How does a small helical protein hold on to a patch of strands and loops where greasy, polar and charged groups lie side by side? That was the problem posed by this site on a fucose-specific lectin from Pleosporales. Burying the greasy groups can favor binding, but any polar group covered along with them gives up water and needs a new partner.

The target's sequence was: MKFTLPLLLTGLLTSLTTAIALPRGSSSAAIQIPGKSELRVYYQNGQNFIFEANVGPPTSAPSATRNIFTGVTRTNTPLAAVTWLETDPANPEIRVYYVTPRNTLAELAFIKGQWKVGADIGFAVQPDSDALYALRVGTTIIVGYSNADGNLAEAYYSTGTPVWQTYTL

The starting binder, three helices in 84 residues, was: QYELSPEEEQRELEANARNWLELAKENGLDAEDLAEDLDEMAEGPANRAETGLPEQRAGLRRSARYYRKLADVLRRFVREDRRQ

A model of the two together, with the target as the first chain:
């Protein structure tokens, strides 16, 4: 299987003195790097790519921004993110959840220092919904969303059961 | 409700393909290689649809089809761009 090598590393923007302009109606999500006064902020740009901004201590200007997504998102997709430490404290695990243009739930994953296109989870999301949240409880990832019927649902993934499942709250 | 009209879908595909073409130009990438990457991105969802839960299957198949359609539109835009 072959991917264009620079795709995961392309789009790094070096303009660190310019404010980050967001499209009207776009979403953002953020995580704190575990154990540090550092943030990662996720947002959608005008081309529907997902970017990551590296923010140091609170009130700092971003030190870097980069395009981390090589798939396709719904215009004005909601975003949610979760992070935790596994065995490498230098490389936290990060998951960013979004909605595809076909209204399915999907995931980007940062694993061992590298962004990967994670799982297209595939559960149907109510068209035009902005409802999305993500938590890690123990070793289970939970992603809340509005399902095709317009009801709050949660997709979940546990280490012991390596497939996404869903239930309506 | 998760299905677009053919016209809505085509507009969306073309807008996204244009964004991917611009990405290739900004980063010095071969857009034909990006189109192949999109086809390869469809393989995961397509394979998982065969072995996944019933409630995942339709969504995974929609995603796989969308990536393939997007790759086709991108290839068309690359051909049109090269004629200029």
């Amino acid at each position: 299987m072959k991917f264009t090598l620079p795709l995961l590393l392309t789009g790094l923007l070096t303009s660190l003195t310019t404010a980050i302009a967001l499209p009207r109606g776009s979403s953002s999500a953020a995580i704190q790097i575990p154990g540090k006064s550092e943030l990662r902020v996720y947002y959608q740009n005008g081309q529907n790519f997902i970017f990551e901004a590296n923010v140091g201590p609170p009130t700092s200007a971003p030190s870097a921004t980069r395009n981390i997504f090589t798939g396709v998102t719904r215009t004005n997709t909601p975003l949610a993110a979760v992070t935790w430490l596994e065995t490498d404290p230098a490389n936290p695990e990060i998951r960013v959840y979004y909605v595809t243009p076909r209204n399915t739930l999907a995931e980007l994953a940062f694993i061992k220092g590298q962004w990967k296109v994670g799982a297209d989870i595939g559960f149907a999301v109510q068209p035009d919904s902005d409802a999305l949240y993500a938590l890690r409880v123990g070793t289970t990832i939970i992603v809340g969303y509005s399902n095709a019927d317009g009801n709050l649902a949660e997709a979940y993934y546990s280490t012991g059961t390596p497939v996404w499942q869903t239930y309506t709250l | 409700q998760y299905e677009l009209s053919p016209e809505e879908e085509q507009r969306e595909l073309e807008a996204n393909a244009r964004n991917w073409l611009e990405l290739a130009k900004e980063n010095g990438l071969d857009a034909e290689d990006l189109a192949e990457d999109l086809d390869e991105m469809a393989e995961g969802p397509a394979n998982r649809a065969e072995t996944g839960l019933p409630e995942q299957r339709a969504g995974l198949r929609r995603s796989a089809r969308y990536y393939r359609k997007l790759a086709d539109v991108l290839r068309r835009f690359v051909r049109e761009d090269r004629r200029q």

Nothing here was made or tested in a laboratory; every structure and every effect on binding was computed.

At the outset, the binder's first helix lay against target Gln47 and Phe49, its second reached Thr70, Gly71 and the target's N-terminus, and its third spanned Val72, Arg102 and the loop around Asp120. Each design was made from the best one so far, the parent, and compared with it.

## Design 1: Leu23Tyr and Asp37Asn

Given Leu23Tyr and Asp37Asn, the model expected improved binding. In the first helix, tyrosine kept leucine's contact with target Phe49, now offering ring against ring. In the second, Asp37 had touched target Phe3 and Thr4, hydrogen bonding to the latter's backbone, whereas neutral Asn37 had no steady partner. Binder Met41 traded target Thr70 for Phe69 and binder Tyr66 gained Val72, while binder Glu22 lost its bond to Gln47 and Asn19 left Phe49. Neither edit could be credited alone, and both were carried forward.

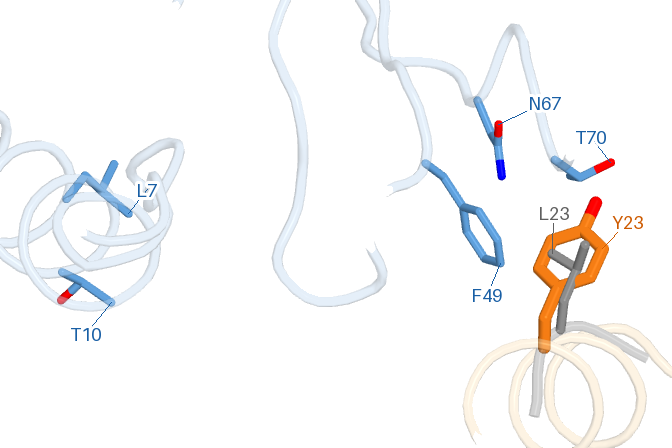
Leu23Tyr near target Phe49, Asn67 and Thr70, with the old side chain gray, the new one orange and target residues blue. Throughout, dashed lines are the polar contacts of just the one model drawn; only those that persist from model to model count as bonds in the text.

## Design 2: Gly59Pro and Tyr66Phe

With Gly59Pro and Tyr66Phe, predicted binding deteriorated sharply, and the binder could not be placed with confidence. Both sites were in the third helix, where Gly59 had grazed target Thr104 and Gly122, and Tyr66 had covered Val72, Pro101 and Arg102. Proline may have distorted the helix, or the tyrosine hydroxyl may have mattered; the pair could not separate these explanations.

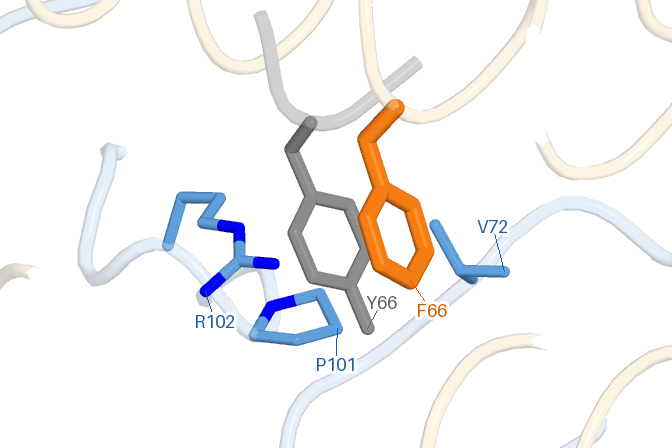
Tyr66Phe with target Val72, Pro101 and Arg102.

## Design 3: Leu34Phe

With Leu34Phe installed, the design was predicted to be a far superior binder. The parent's leucine, in the second helix, had no consistent target contact, but phenylalanine lay against target Thr70. The longer, flatter side chain probably bridged a gap to that loop. Binder Arg48 also gained packing against target Asp120, while Met41 left Phe69. This design became the parent.

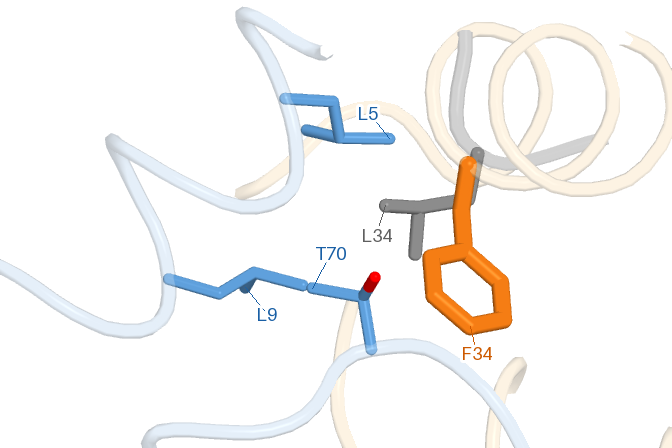
Leu34Phe near target Leu5, Leu9 and Thr70, with the old binder laid onto the new pose.

## Design 4: Tyr23Lys

For Tyr23Lys, the model expected greatly diminished binding and offered no reliable arrangement of the complex. The parent's tyrosine had rested on target Phe49 and Asn67. Both leucine and tyrosine had supplied a broad nonpolar surface here, so a thin, flexible, charged lysine was presumably a poor cover for Phe49.

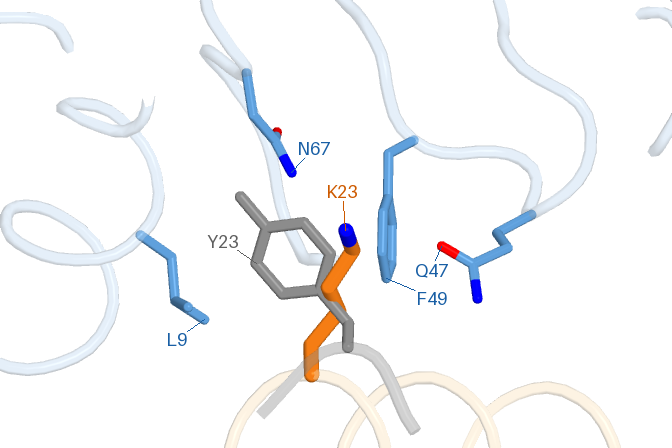
Tyr23Lys with target Leu9, Gln47, Phe49 and Asn67.

## Design 5: Ser63Arg

Ser63Arg left predicted binding far below the parent's. Serine, in the third helix, had hydrogen bonded to target Thr104. An arginine might seem suited to nearby target Asp120, but no trustworthy pose emerged. A position close enough for serine to reach the target probably had no room for so long a side chain.

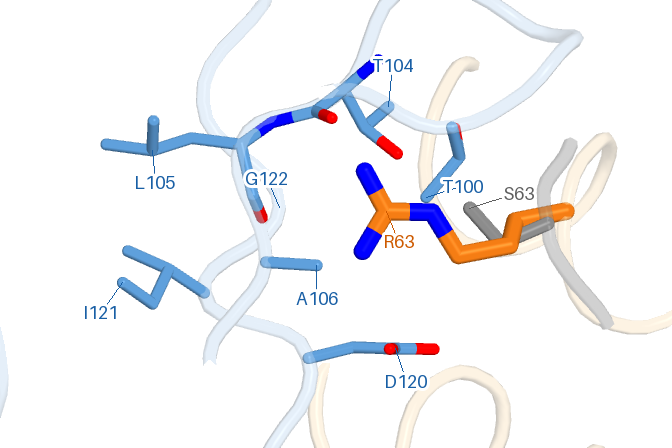
Ser63Arg laid onto the parent's pose, among target residues including Thr100, Thr104 and Asp120.

## Design 6: Glu55Asp

With Glu55Asp in place, the binder was predicted to be about equivalent. Glutamate, in the third helix, had leaned on target Phe123; aspartate, one carbon shorter, only brushed Gly122 and Phe123. Binder Met41 regained target Phe69. The glutamate's packing apparently counted for little, and the parent stayed.

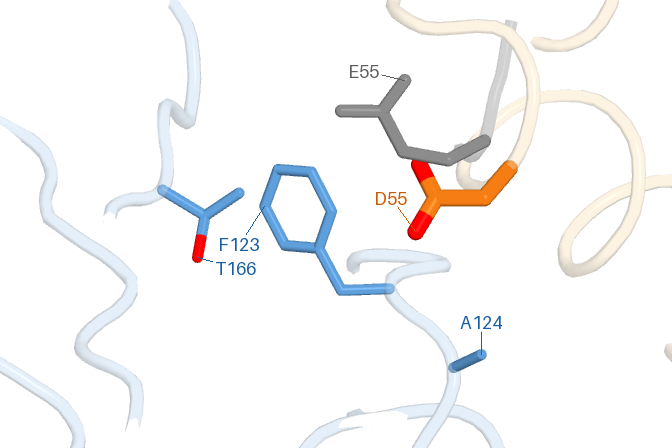
Glu55Asp with target Phe123, Ala124 and Thr166.

## Design 7: Asn19Asp

Given Asn19Asp, the model expected much weaker binding, with the binder's position left uncertain. Asparagine, in the first helix, had touched target Gln47 and hydrogen bonded to its backbone. Aspartate has nearly the same shape but is charged and cannot donate a hydrogen bond, which suggested that the amide's donor group mattered.

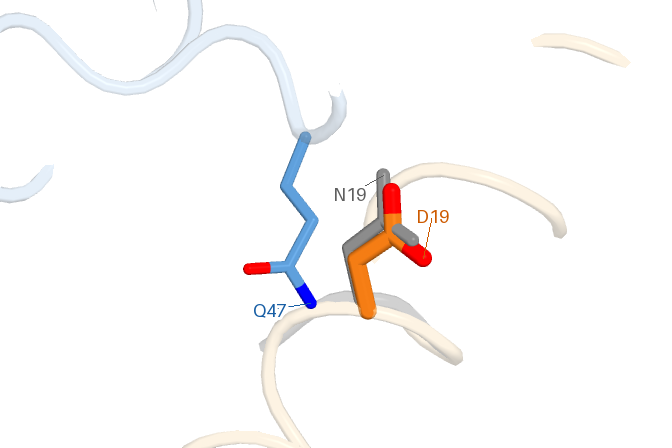
Asn19Asp laid onto the parent's pose, beside target Gln47.

## Design 8: Arg62Glu

After Arg62Glu, predicted binding fell steeply. Arginine, in the third helix, had lain against target Arg102 and hydrogen bonded to its backbone. Glutamate replaced those contacts with a salt bridge to the same residue, but binder Arg65 now sat near Arg102, like charge against like. Binder Arg48 also lost its packing on target Asp120, while Met41 gained Phe69. The salt bridge apparently could not repay the lost backbone bond and packing, a caution against designing by charge alone.

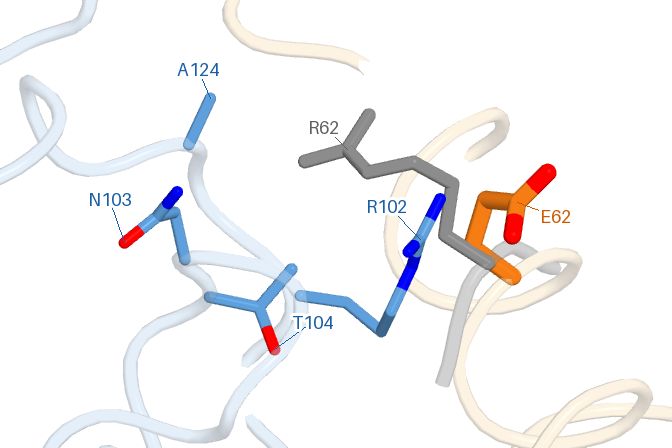
Arg62Glu with target Arg102, Asn103, Thr104 and Ala124.

## Design 9: Leu53Val

Carrying Leu53Val, the design came out as a comparable binder in the prediction. In the loop before the third helix, both leucine and valine touched target Phe123, so either aliphatic side chain seemed sufficient. Binder Trp20 gained a bond to the backbone of target Gly71 and Glu55 reached Thr166, while binder Pro45 and Arg48 lost packing against Asp120. The edit was not kept.

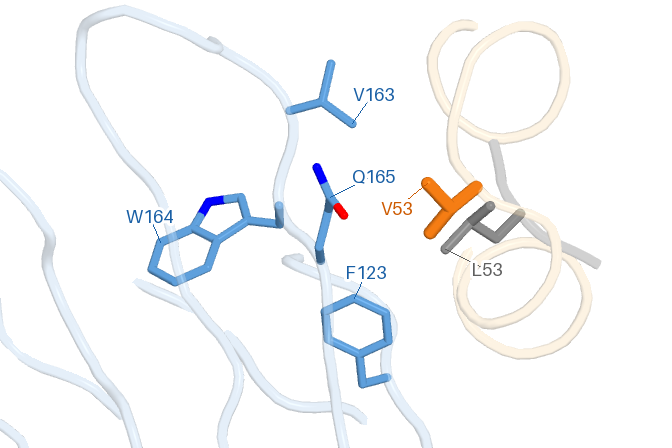
Leu53Val with target Phe123, Val163, Trp164 and Gln165.

## Design 10: Glu12Trp

Given Glu12Trp, the expected binding was severely diminished, and no dependable pose was found. Glutamate, in the first helix, had formed a salt bridge with target Arg102. Tryptophan can stack against arginine, but here it removed the complementary charge and added considerable bulk, either of which could have hurt.

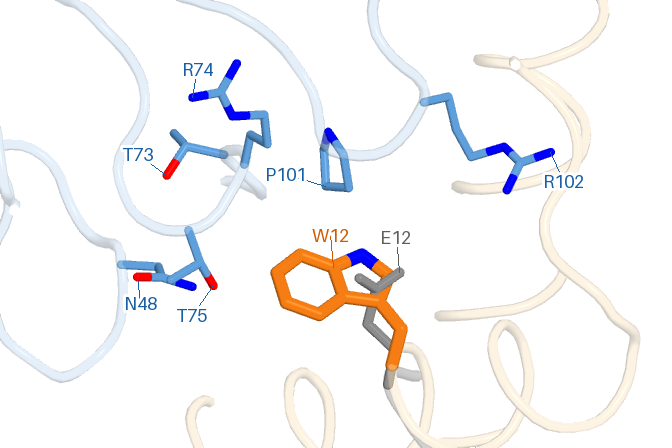
Glu12Trp near target Arg74, Pro101 and Arg102.

## Design 11: Glu12Tyr

With Glu12Tyr, predicted binding also dropped far below the parent's, and the complex was again poorly defined. A smaller ring with a hydroxyl did not stand in for the salt bridge to target Arg102. Together, the two aromatic edits pointed toward a need for the carboxylate, although no small neutral residue was tried.

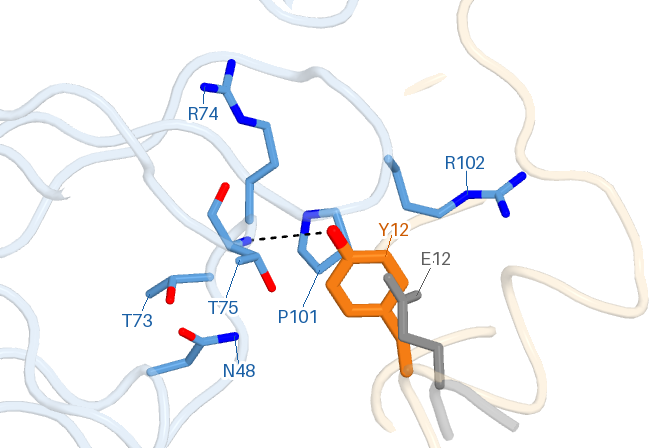
Glu12Tyr near target Arg74, Pro101 and Arg102.

## Design 12: Tyr67Phe

With Tyr67Phe installed, the model foresaw a far inferior binder that it could not dock convincingly. Tyrosine, in the third helix, had packed against target Val72, something phenylalanine should also manage. Only the hydroxyl was removed, and the parent's contacts did not explain why that cost so much.

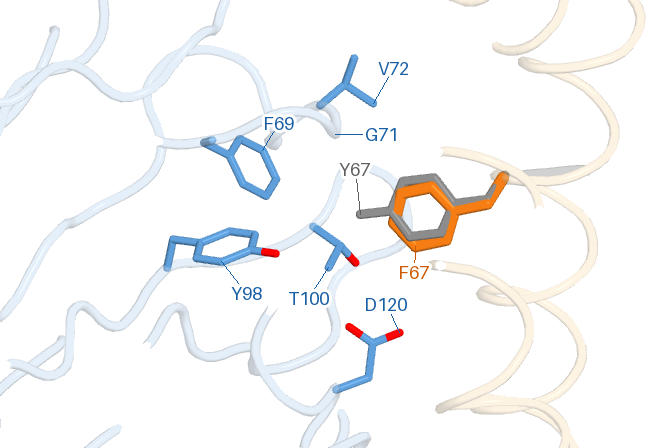
Tyr67Phe laid onto the parent's pose, near target Val72, Tyr98, Thr100 and Asp120.

## Design 13: Asn19Phe

For Asn19Phe, the model expected heavily reduced binding and settled on no clear pose. The edit put a large nonpolar ring where asparagine had bonded to the backbone of target Gln47. Aspartate and phenylalanine differ in size and charge, yet neither side chain donates a hydrogen bond, which strengthened the case for that interaction.

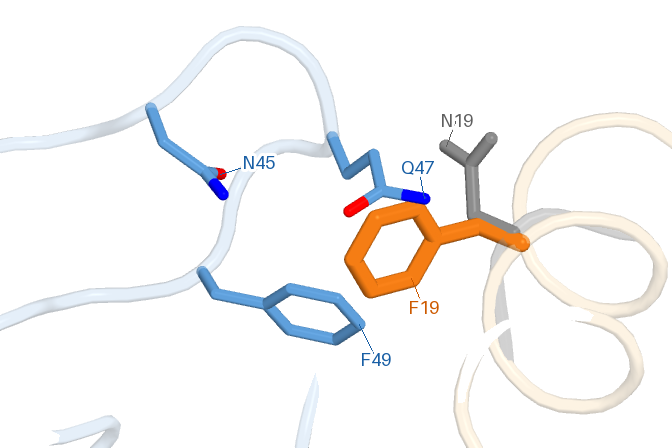
Asn19Phe laid onto the parent's pose, with target Asn45, Gln47 and Phe49.

## Design 14: Pro45Tyr and Arg48Glu

With Pro45Tyr and Arg48Glu, both in the second helix, predicted binding declined. Tyrosine kept proline's contact with target Asp120. Arg48 had packed against that residue and bonded to its backbone, whereas glutamate scarcely reached it. Losing the bond and placing one acid near another offered a plausible explanation, but the tyrosine may have contributed too.

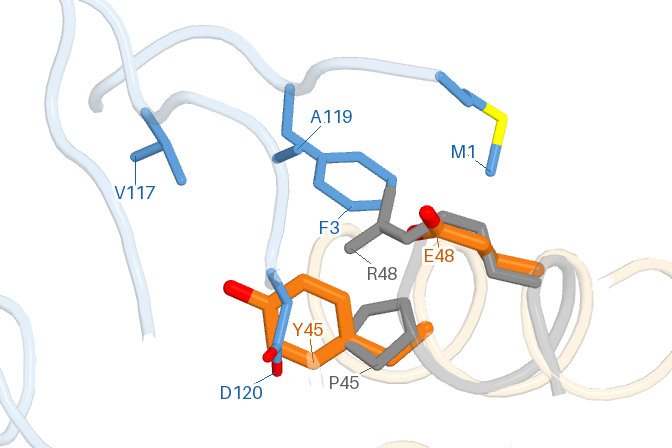
Pro45Tyr and Arg48Glu near target Val117, Ala119 and Asp120.

## Design 15: Arg62Tyr

Bearing Arg62Tyr, the design was predicted to be a much poorer binder, with no credible placement on the target. Tyrosine has a flat face, but lacks arginine's flexible reach and multiple donors. Since glutamate had also fared badly, arginine's way of both lying against target Arg102 and bonding to its backbone seemed hard to replace.

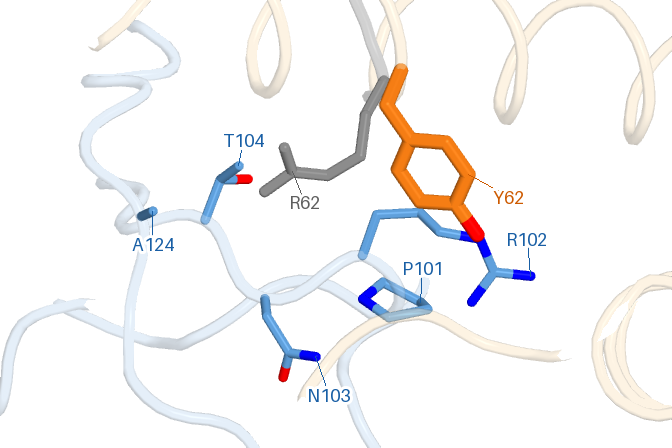
Arg62Tyr laid onto the parent's pose, near target Pro101, Arg102 and Asn103.

## Design 16: Trp20Phe

Given Trp20Phe, the model expected stronger binding. Tryptophan, in the first helix, had touched target Phe49, Thr70, Gly71 and Val72; phenylalanine kept all but Val72. The smaller ring may have fitted more comfortably between strand and loop, though no new contact accounted for the gain. This design became the parent.

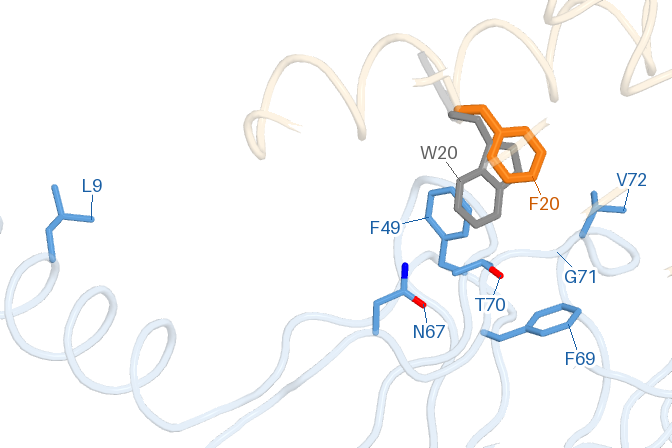
Trp20Phe near target Phe49, Thr70, Gly71 and Val72.

## Design 17: Leu4Phe and Glu22Asp

With Leu4Phe and Glu22Asp, predicted binding held roughly steady. In the binder's N-terminal loop, phenylalanine lay against target Arg102 as leucine had. In the first helix, aspartate made only glancing contact with target Gln47, as had glutamate. Binder Tyr2 and Glu9 gained packing against target Val125 and Arg102 respectively, without evident benefit, and neither edit was kept.

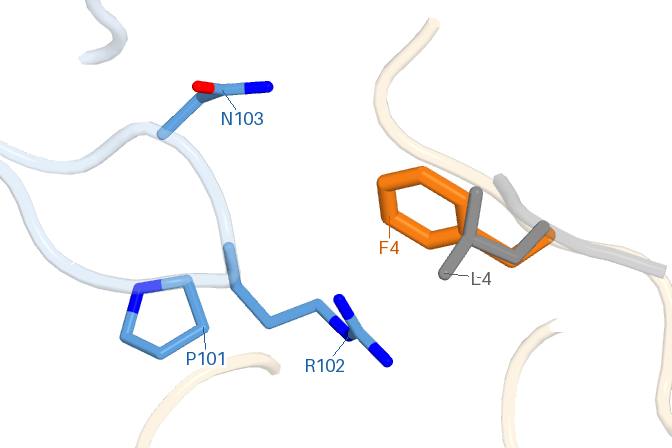
Leu4Phe with target Pro101, Arg102 and Asn103.

## The resulting binder

The best design overall was design 16, carrying Trp20Phe, Leu23Tyr, Leu34Phe and Asp37Asn. It was predicted to bind far better than the starting binder, through a confidently modelled interface.

Its sequence was: QYELSPEEEQRELEANARNFLEYAKENGLDAEDFAENLDEMAEGPANRAETGLPEQRAGLRRSARYYRKLADVLRRFVREDRRQ

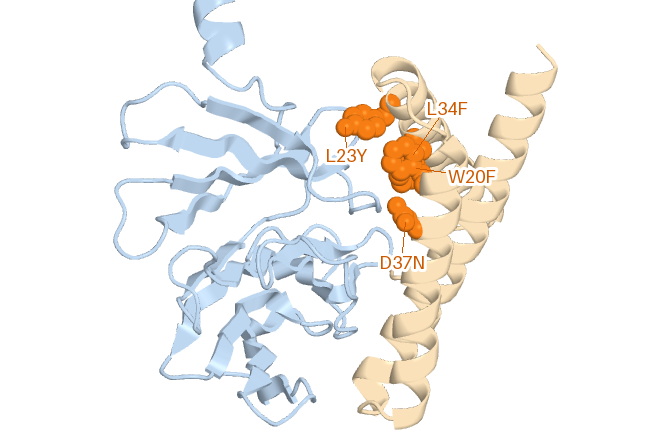
The whole final complex, with the target pale blue, the binder pale orange and the side chains that differ from the start as orange spheres.

So what did this target want? Over its Phe49 and the loop from Phe69 to Val72, the predictions favored aromatic side chains of suitable size: binder Phe20, Tyr23 and Phe34. In the final model, Tyr23 also hydrogen bonded to target Asn67, and Asn37 to Thr70. Beside target Val72, they preferred tyrosine to phenylalanine at binder position 67.

Elsewhere, they favored specific polar partners: binder Asn19 for the backbone of target Gln47, Glu12 for the charge of Arg102, Arg62 for that arginine's backbone, and a small Ser63 for Thr104. Binder Arg48 against target Asp120, along with Gly59 and Tyr66, looked worth keeping, although each was changed only as part of a pair. Binder positions 53 and 55, and apparently 4 and 22, tolerated modest changes.

The predictions argued against lysine over target Phe49, bulk at binder position 63, and rings in place of the polar side chains at binder positions 12, 19 and 62. They also disfavored giving up a bond to the target's backbone, even in exchange for a salt bridge.